# Editing a nanobody against a Ycf54-like protein

The starting design is a nanobody that sits against a largely helical face of the Ycf54-like protein from Cyanobacteriota. All structures and binding effects here are computed, not measured.

Target: MESWALTTPPIDIVNQYLFFIKRKTNYMATYYYALASQKFLLEEEPFEEVLKERRRDYGEKNKEIDFWQVIQPAFLNAPELAEAKAKAPEKNVAIVSTNKSFIVWVKLRLEYVLTGEFEAPSDAIPDPLASLD

Starting nanobody: QVQLQESGGGLVQAGGSLRLSCAASGSSISGYIMGWYRQAPGKLRELVAAIRSDGYTAYADSVKGRFTISRDNAKNTVYLQMNSLKAEDTAVYYCNAMPPRGVLGPEYWGQGTQVTVSS

Here is the predicted structure of the unmutated complex.
């Protein structure tokens, strides 16, 4: 019978547990990126098809998505990324991942991309995947 | 279609050396980006070293200065020289062939060869 709700723990313990889980899930992580012009990445090198195939493969293997395409990434405005922003084209796009090997793979394949890394969330980068577009 | 077969793995003591080979058949690898990946139990498969057809090489930080990738297109073979091996280098090592920029097509993978570094 569906009566499991009758044995819920005290609210204090639940709130402490949820707080603990939120702290672990909000822990800072290293994000790696490959940055290029929108013209290069979206028009000349139809890289969206490569990413589509990779997403399909992850789905078949039940893997969590750990890579993203971010048009006009907000993280370039962070002070620690000022050098990367200065080298970036005005209309830019990043491939972002927590998997360093994937970003190295992107660089090997595409060649003409700028790569780097940052840690987030942080005061300067509250959302690693935020788009200014 | 490319078929890749790794060899040269085994058990070695820390500080030792191994040379892995990846023999390709079915098609020439000369235009491909060739790579070595490794996967330890419970970890993601990670890129160790890669070499493009123009000779450009890239290495994971953890192996720089210790591992060297090379290719011999005439023998349709890629090598990984692994020196100063550490326990953390223990993994299954996979050979990979990736299409170059502007070419759509599948990657090809070998079956893997086990490298075990005892301390």
């Amino acid at each position: 019978m569906e009566s499991w709700a009758l044995t819920t723990p005290p609210i204090d313990i639940v709130n402490q547990y949820l707080f603990f889980i939120k702290r672990k899930t909000n822990y800072m992580a290293t994000y790696y990126y490959a940055l290029a012009s929108q013209k290069f990445l979206l028009e000349e090198e139809p890289f969206e098809e490569v990413l589509k195939e990779r997403r399909r493969d992850y789905g078949e293997k039940n893997k969590e998505i750990d890579f993203w395409q971010v048009i006009q990434p907000a993280f370039l405005n962070a002070p620690e990324l000022a050098e990367a922003k200065a080298k970036a084209p005005e209309k830019n796009v990043a491939i972002v991942s927590t998997n360093k090997s994937f970003i190295v793979w992107v660089k090997l394949r595409l060649e003409y991309v700028l790569t780097g890394e940052f840690e987030a969330p942080s005061d300067a980068i509250p959302d690693p995947l935020a788009s200014l577009d | 279609q490319v078929q890749l077969q790794e060899s040269g793995g085994g058990l070695v003591q820390a500080g030792g050396s191994l040379r892995l080979s990846c023999a390709a058949s079915g098609s020439s690898i000369s235009g491909y980006i060739m790579g070595w990946y490794r996967q330890a139990p419970g970890k993601l498969r990670e890129l160790v070293a890669a070499i493009r057809s123009d000779g450009y090489t890239a290495y994971a930080d953890s192996v720089k200065g210790r591992f060297t990738i090379s290719r011999d297109n005439a023998k349709n073979t890629v090598y990984l020289q692994m020196n100063s091996l550490k326990a953390e280098d223990t993994a299954v090592y996979y050979c990979n062939a990736m299409p170059p920029r502007g070419v759509l097509g599948p990657e090809y993978w070998g079956q893997g060869t086990q490298v075990t570094v005892s301390s």

Numbering is sequential along each chain, not an antibody scheme, and residues are the binder's unless marked as the target's.

In CDR2, Ala50, Arg52 and Tyr56 gather around target Leu108. CDR3 lays Met98 on target Trp105, hydrogen-bonds through its backbone to target Arg109, and pairs Arg101 with target Glu45. Each variant is compared with the parent sequence, the best design so far.

## Tyrosine in place of Arg52, histidine in place of Arg101

Problem: Do Tyr52 and His101 together damage the interface?

Solution: Yes, predicted binding suffers. Arg52 rests on target Leu108 and Glu111, while Arg101 forms a salt bridge with target Glu45. The variant has no reliable pose, and the two effects cannot be separated.

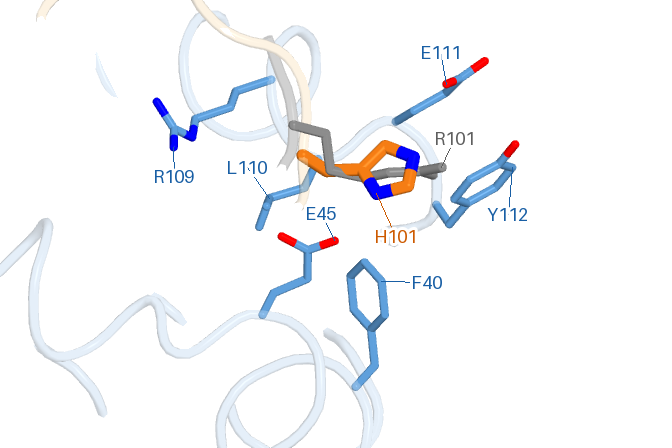
Histidine in place of Arg101 near target Glu45, with the old side chain gray, the new orange and target residues blue. Throughout, dashed lines are the polar contacts of just the one model drawn; the text goes by what most predictions agree on, which may be fewer bonds.

## Threonine in place of Arg101

Problem: If the parent sequence acquires Thr101, which way does binding move?

Solution: Sharply downward, the prediction says, with no settled pose. Threonine is neutral and probably too short to replace arginine against target Glu45, Leu110 and Tyr112.

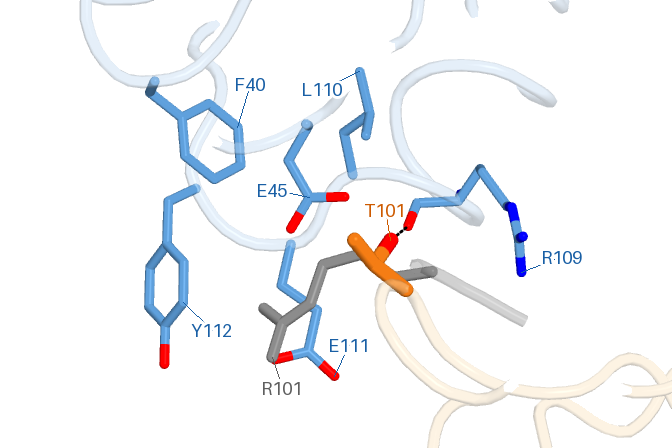
Threonine in place of Arg101, with target Glu45, Leu110 and Tyr112.

## Tyrosine in place of Arg52, lysine in place of Arg101

Problem: How is binding affected by Tyr52 with Lys101?

Solution: Very negatively in the model, which cannot place the binder reliably. Lysine keeps the charge that suits target Glu45, but that is not enough with Arg52 also replaced.

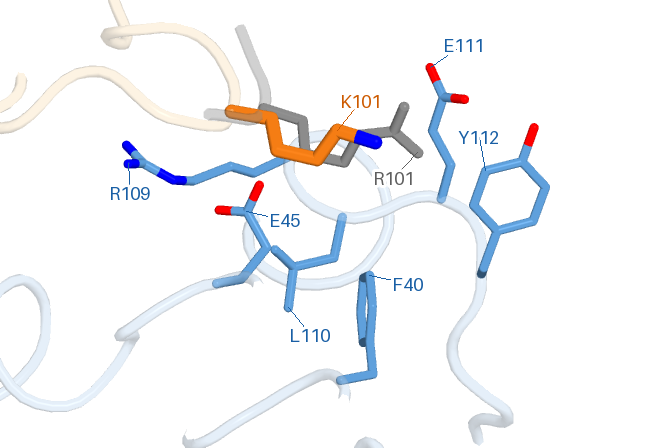
Lysine in place of Arg101, with target Glu45 and Leu110.

## Histidine in place of Arg52

Problem: Does His52 harm the interface?

Solution: Yes, predicted binding suffers greatly, and the pose becomes uncertain. Shorter and mostly neutral, histidine may fail to span target Leu108 and Glu111 as arginine does.

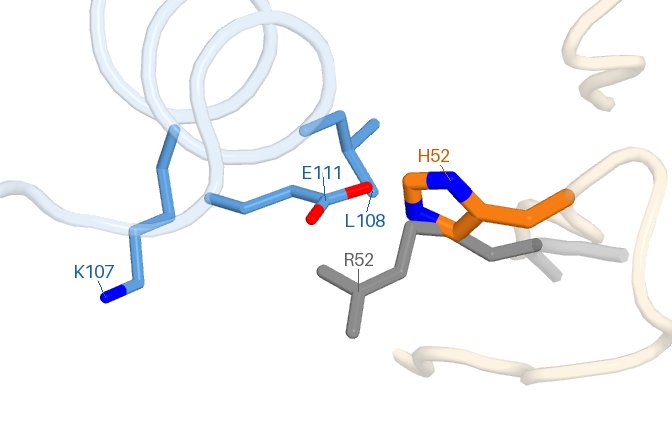
Histidine in place of Arg52, with target Leu108 and Glu111.

## Isoleucine in place of Ala58

Problem: Suppose the parent sequence gains Ile58: where does binding go?

Solution: Downward, by prediction. Alanine only grazes target Leu108, whereas isoleucine presses against it, and Glu107 gains a salt bridge to target Arg54. These added contacts do not explain the loss.

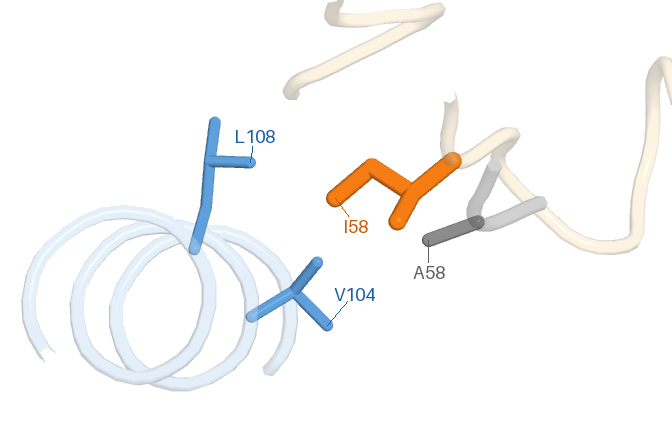
Isoleucine in place of Ala58, with target Val104 and Leu108.

## Asparagine in place of Gly102, methionine in place of Leu104

Problem: How does binding respond to Asn102 with Met104?

Solution: Negatively, as modelled. Met104 settles on target Pro46 and Ile33 reaches target Leu108, but position 102 loses its backbone hydrogen bond to target Glu45, as does Leu47 to target Ser101. Glycine's flexibility may matter, though neither edit is tested alone.

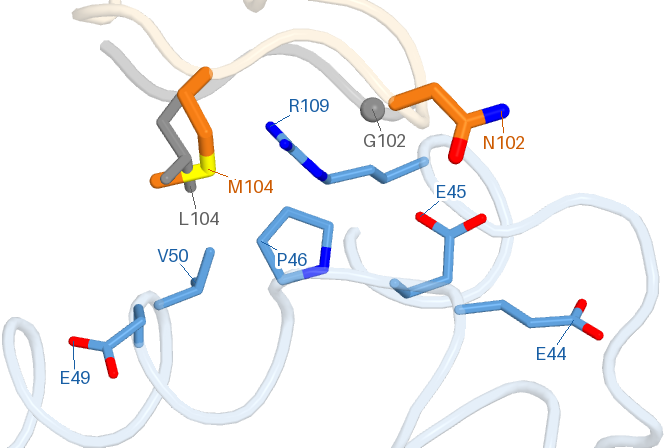
Asparagine in place of Gly102 and methionine in place of Leu104, with target Glu45 and Pro46.

## Threonine in place of Ser28, glutamate in place of Pro100

Problem: Do Thr28 and Glu100 damage the interface?

Solution: No, predicted binding benefits greatly. Proline only brushes target Arg109, while Glu100 makes a backbone hydrogen bond to it. Ile33 now lies against target Trp105, Leu108 and Arg109, although Ala50, Arg101 and Glu107 lose some packing. Position 28 has no lasting contact before or after. Both edits enter the parent sequence.

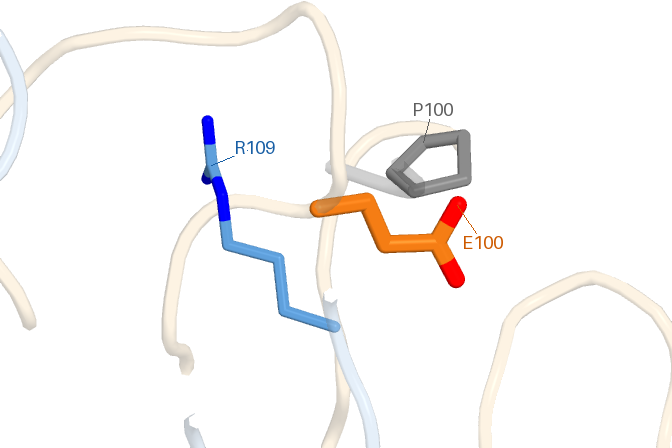
Glutamate in place of Pro100, with target Arg109.

## Tyrosine in place of Arg52

Problem: If this new parent sequence acquires Tyr52, which way does binding move?

Solution: Steeply downward in the model, with no dependable pose. In this parent, Arg52 hydrogen-bonds to the backbone of target Leu108 and forms a salt bridge with target Glu111. Tyrosine could pack, but the missing charge probably hurts.

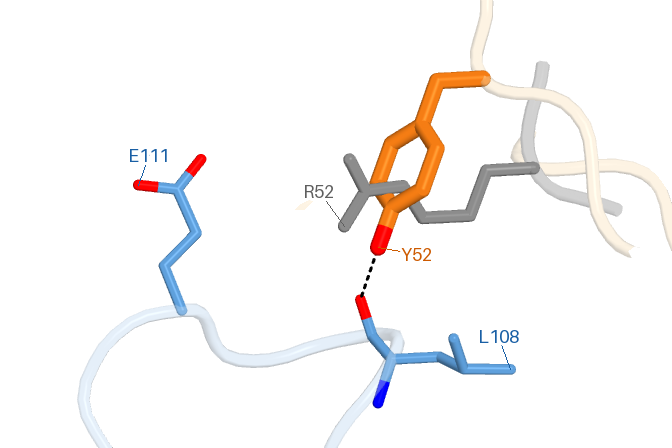
Tyrosine in place of Arg52, with target Leu108 and Glu111.

## Tryptophan in place of Tyr56, leucine in place of Arg101

Problem: How is binding affected by Trp56 with Leu101?

Solution: It is predicted to fall heavily, and no clear pose emerges. Leucine cannot form the salt bridge to target Glu45, and tryptophan may be too bulky where tyrosine meets target Leu108. Either could be responsible.

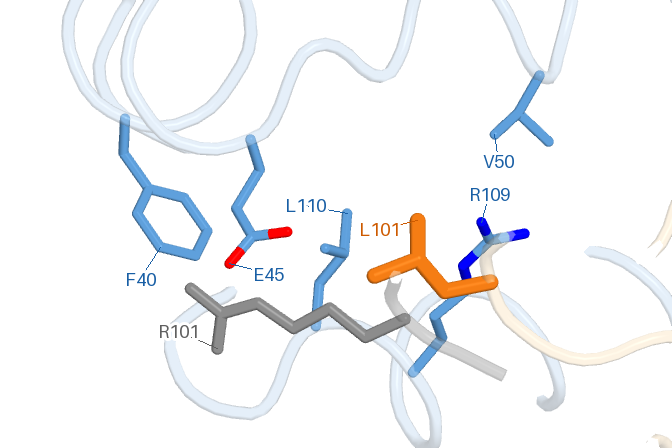
Leucine in place of Arg101, with target Phe40 and Glu45.

## Arginine in place of Ile33

Problem: Does Arg33 weaken the interface?

Solution: Yes, computed binding suffers badly, leaving the placement uncertain. Isoleucine fits against target Trp105, Leu108 and Arg109. Arginine plausibly crowds this largely nonpolar patch and brings like charges together.

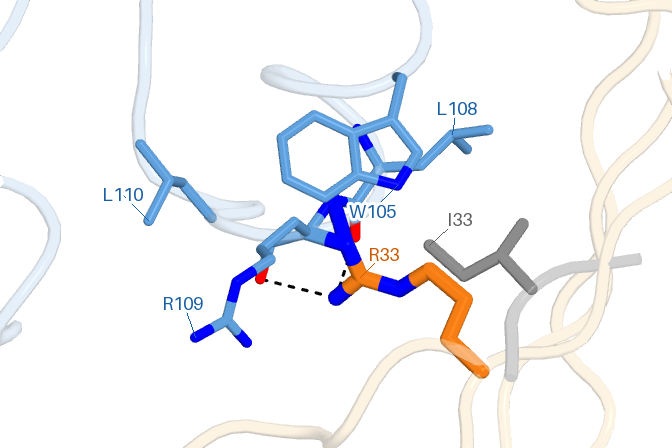
Arginine in place of Ile33, with target Trp105, Leu108 and Arg109.

## Histidine in place of Gly105, threonine in place of Glu107

Problem: Where does binding go if the parent sequence takes His105 and Thr107?

Solution: Far downward, by prediction, without a reliable pose. Threonine removes a negative charge near target Asp57, which looks helpful. However, histidine adds bulk where glycine skims target Glu53, and may disturb the loop. Neither effect is isolated.

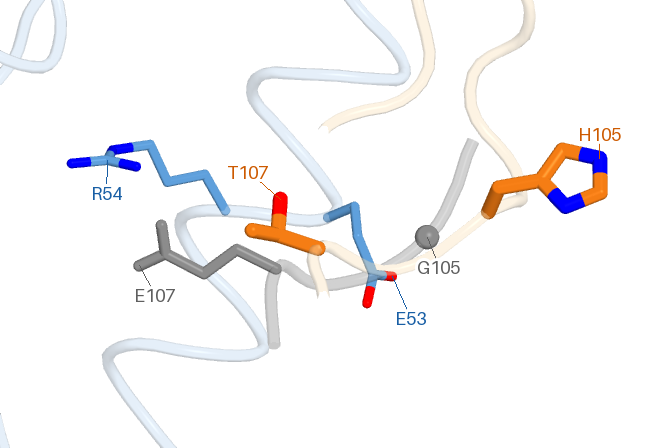
Histidine in place of Gly105 and threonine in place of Glu107, with target Glu53 and Arg54.

## Arginine in place of Gly105

Problem: How does Arg105 affect binding?

Solution: Very negatively, as computed. Arginine could in principle pair with target Glu53, yet no convincing pose forms. The loop may need glycine's small size or backbone freedom.

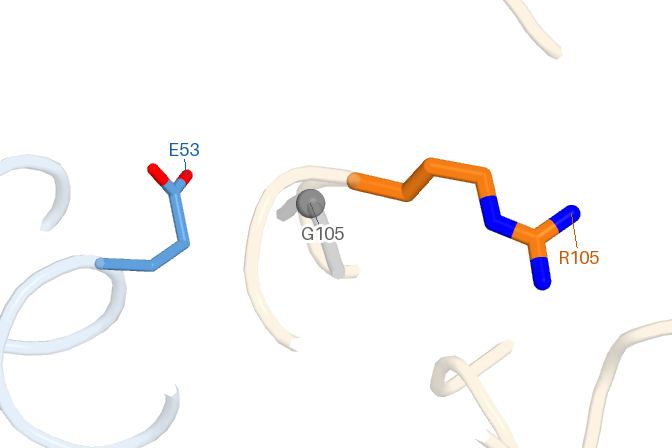
Arginine in place of Gly105, laid onto the parent's pose, with target Glu53.

## Proline in place of Glu100

Problem: Does restoring Pro100 damage the interface?

Solution: Yes, predicted binding suffers greatly. The backbone bond to target Arg109 disappears, Ile33 leaves target Trp105, and Arg52 loses its hydrogen bond and salt bridge. Since Thr28 remains, this ties the earlier gain to position 100. Proline's rigid ring and missing amide hydrogen are plausible causes.

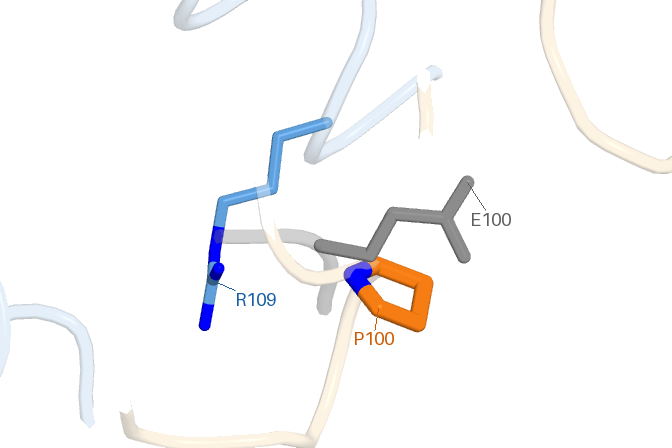
Proline in place of Glu100, with target Arg109.

## Tyrosine in place of Leu104

Problem: If the parent sequence acquires Tyr104, which way does binding move?

Solution: Upward, the model suggests. Both side chains rest on target Glu49 and Val50, so the contacts do not explain the gain, though a ring with a polar tip may suit this mixed surface. The edit is kept.

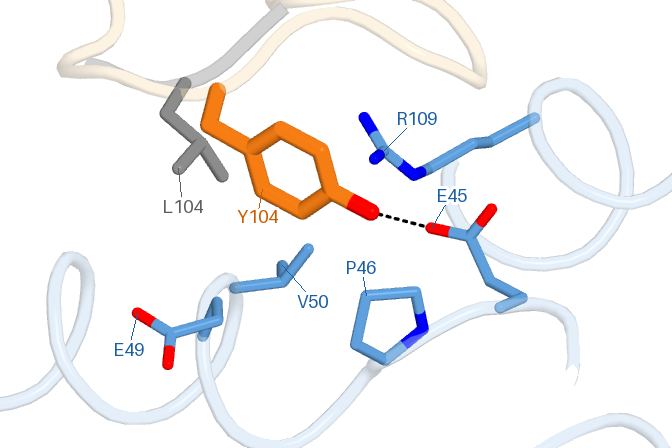
Tyrosine in place of Leu104, with target Glu49 and Val50.

## Glutamate in place of Pro99, isoleucine in place of Tyr104

Problem: How is binding affected by Glu99 with Ile104?

Solution: Predicted binding drops sharply, and the binder shifts. The backbone bond at position 99 moves from target Arg109 to target Trp105, and position 104 moves to target Asp57. Leu47 loses its bond to target Ser101, and Arg52 its packing against target Glu111. The original pair may hold CDR3 in register.

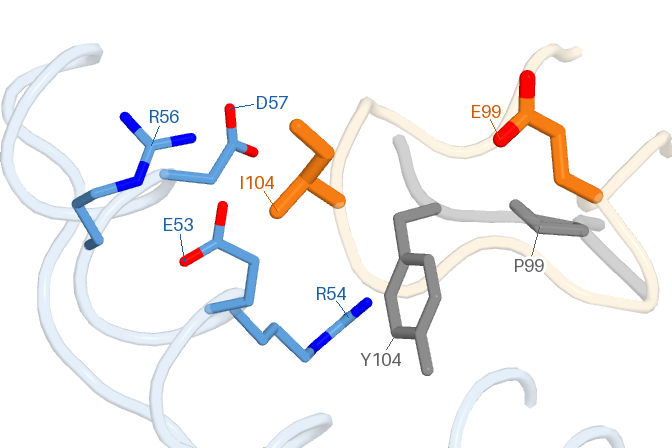
Glutamate in place of Pro99 and isoleucine in place of Tyr104, the parent laid onto the new pose, with target Glu53 and Asp57.

## Valine in place of Ile33, threonine in place of Val103

Problem: Do Val33 and Thr103 harm the interface?

Solution: Yes, modelled binding suffers severely, with no trustworthy pose. Both original residues contact target Arg109. Valine may be too short to fill isoleucine's place on target Trp105 and Leu108, but threonine could also contribute.

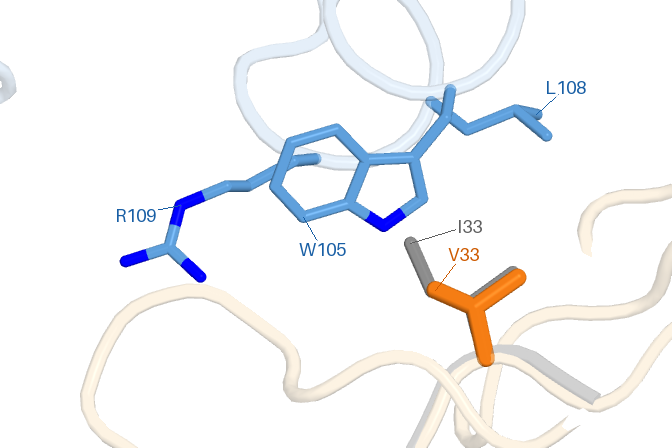
Valine in place of Ile33, laid onto the parent's pose, with target Trp105, Leu108 and Arg109.

## Phenylalanine in place of Pro99, aspartate in place of Tyr104

Problem: Suppose the parent sequence gains Phe99 and Asp104: where does binding go?

Solution: Far downward in the prediction, and the pose is unresolved. Phenylalanine may distort the backbone that bonds to target Arg109, while aspartate may be repelled by target Glu49.

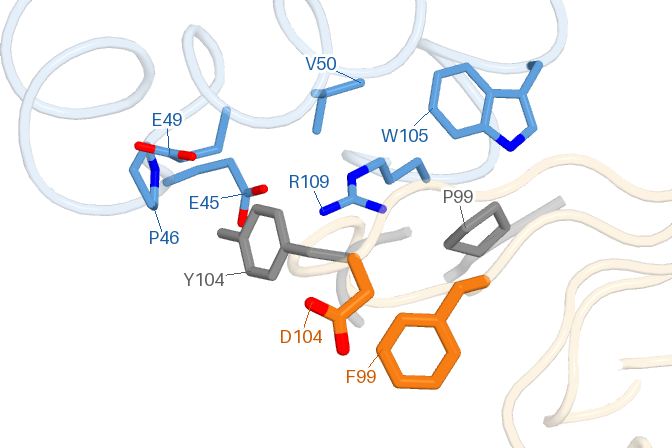
Phenylalanine in place of Pro99 and aspartate in place of Tyr104, laid onto the parent's pose, with target Glu49 and Arg109.

## Valine in place of Ile29, asparagine in place of Val103

Problem: How does binding respond to Val29 with Asn103?

Solution: Positively, as modelled. Asn103 keeps valine's backbone bond to target Arg109, position 29 still makes no stable contact, and Pro99 gains a backbone bond to target Trp105. Either edit might adjust the loops, and both are kept.

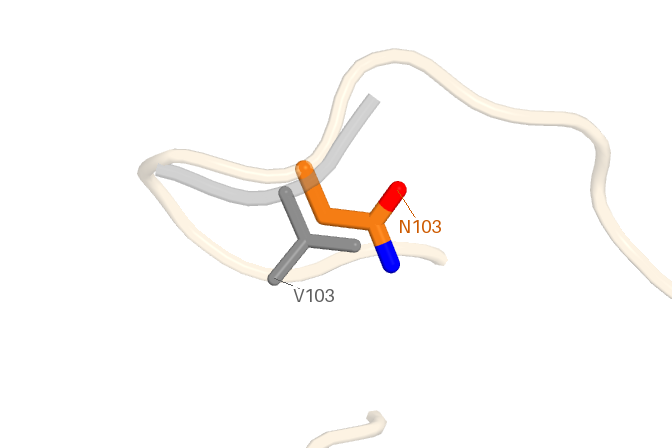
Asparagine in place of Val103, with no target residue near enough to draw.

## What this target wants

The best design carries Thr28, Val29, Glu100, Asn103 and Tyr104, and is predicted to bind far better than the start.

Final nanobody: QVQLQESGGGLVQAGGSLRLSCAASGSTVSGYIMGWYRQAPGKLRELVAAIRSDGYTAYADSVKGRFTISRDNAKNTVYLQMNSLKAEDTAVYYCNAMPERGNYGPEYWGQGTQVTVSS

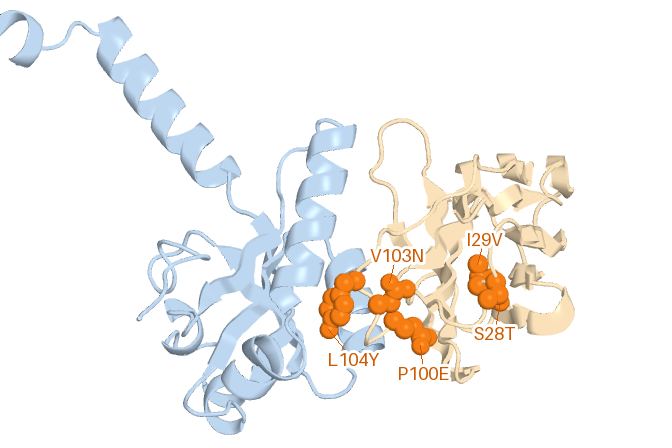
The final complex, with the target pale blue, the binder pale orange and side chains that differ from the start as orange spheres.

The predictions favor nonpolar cover for target Val104, Trp105 and Leu108, supplied by Ile33, Leu47, Tyr56 and Met98. They also favor arginines at 52 and 101, paired with target Glu111 and Glu45 respectively. In CDR3, they prefer a backbone that bonds to target Arg109 through Pro99, Glu100 and Asn103, with tyrosine at 104 against target Glu49 and Val50.

They disfavor replacing either arginine, restoring proline at 100, or putting arginine at 33 or isoleucine at 58. Gly105 appears best left alone, as do Pro99 and Gly102, although the evidence for those two comes only from paired edits.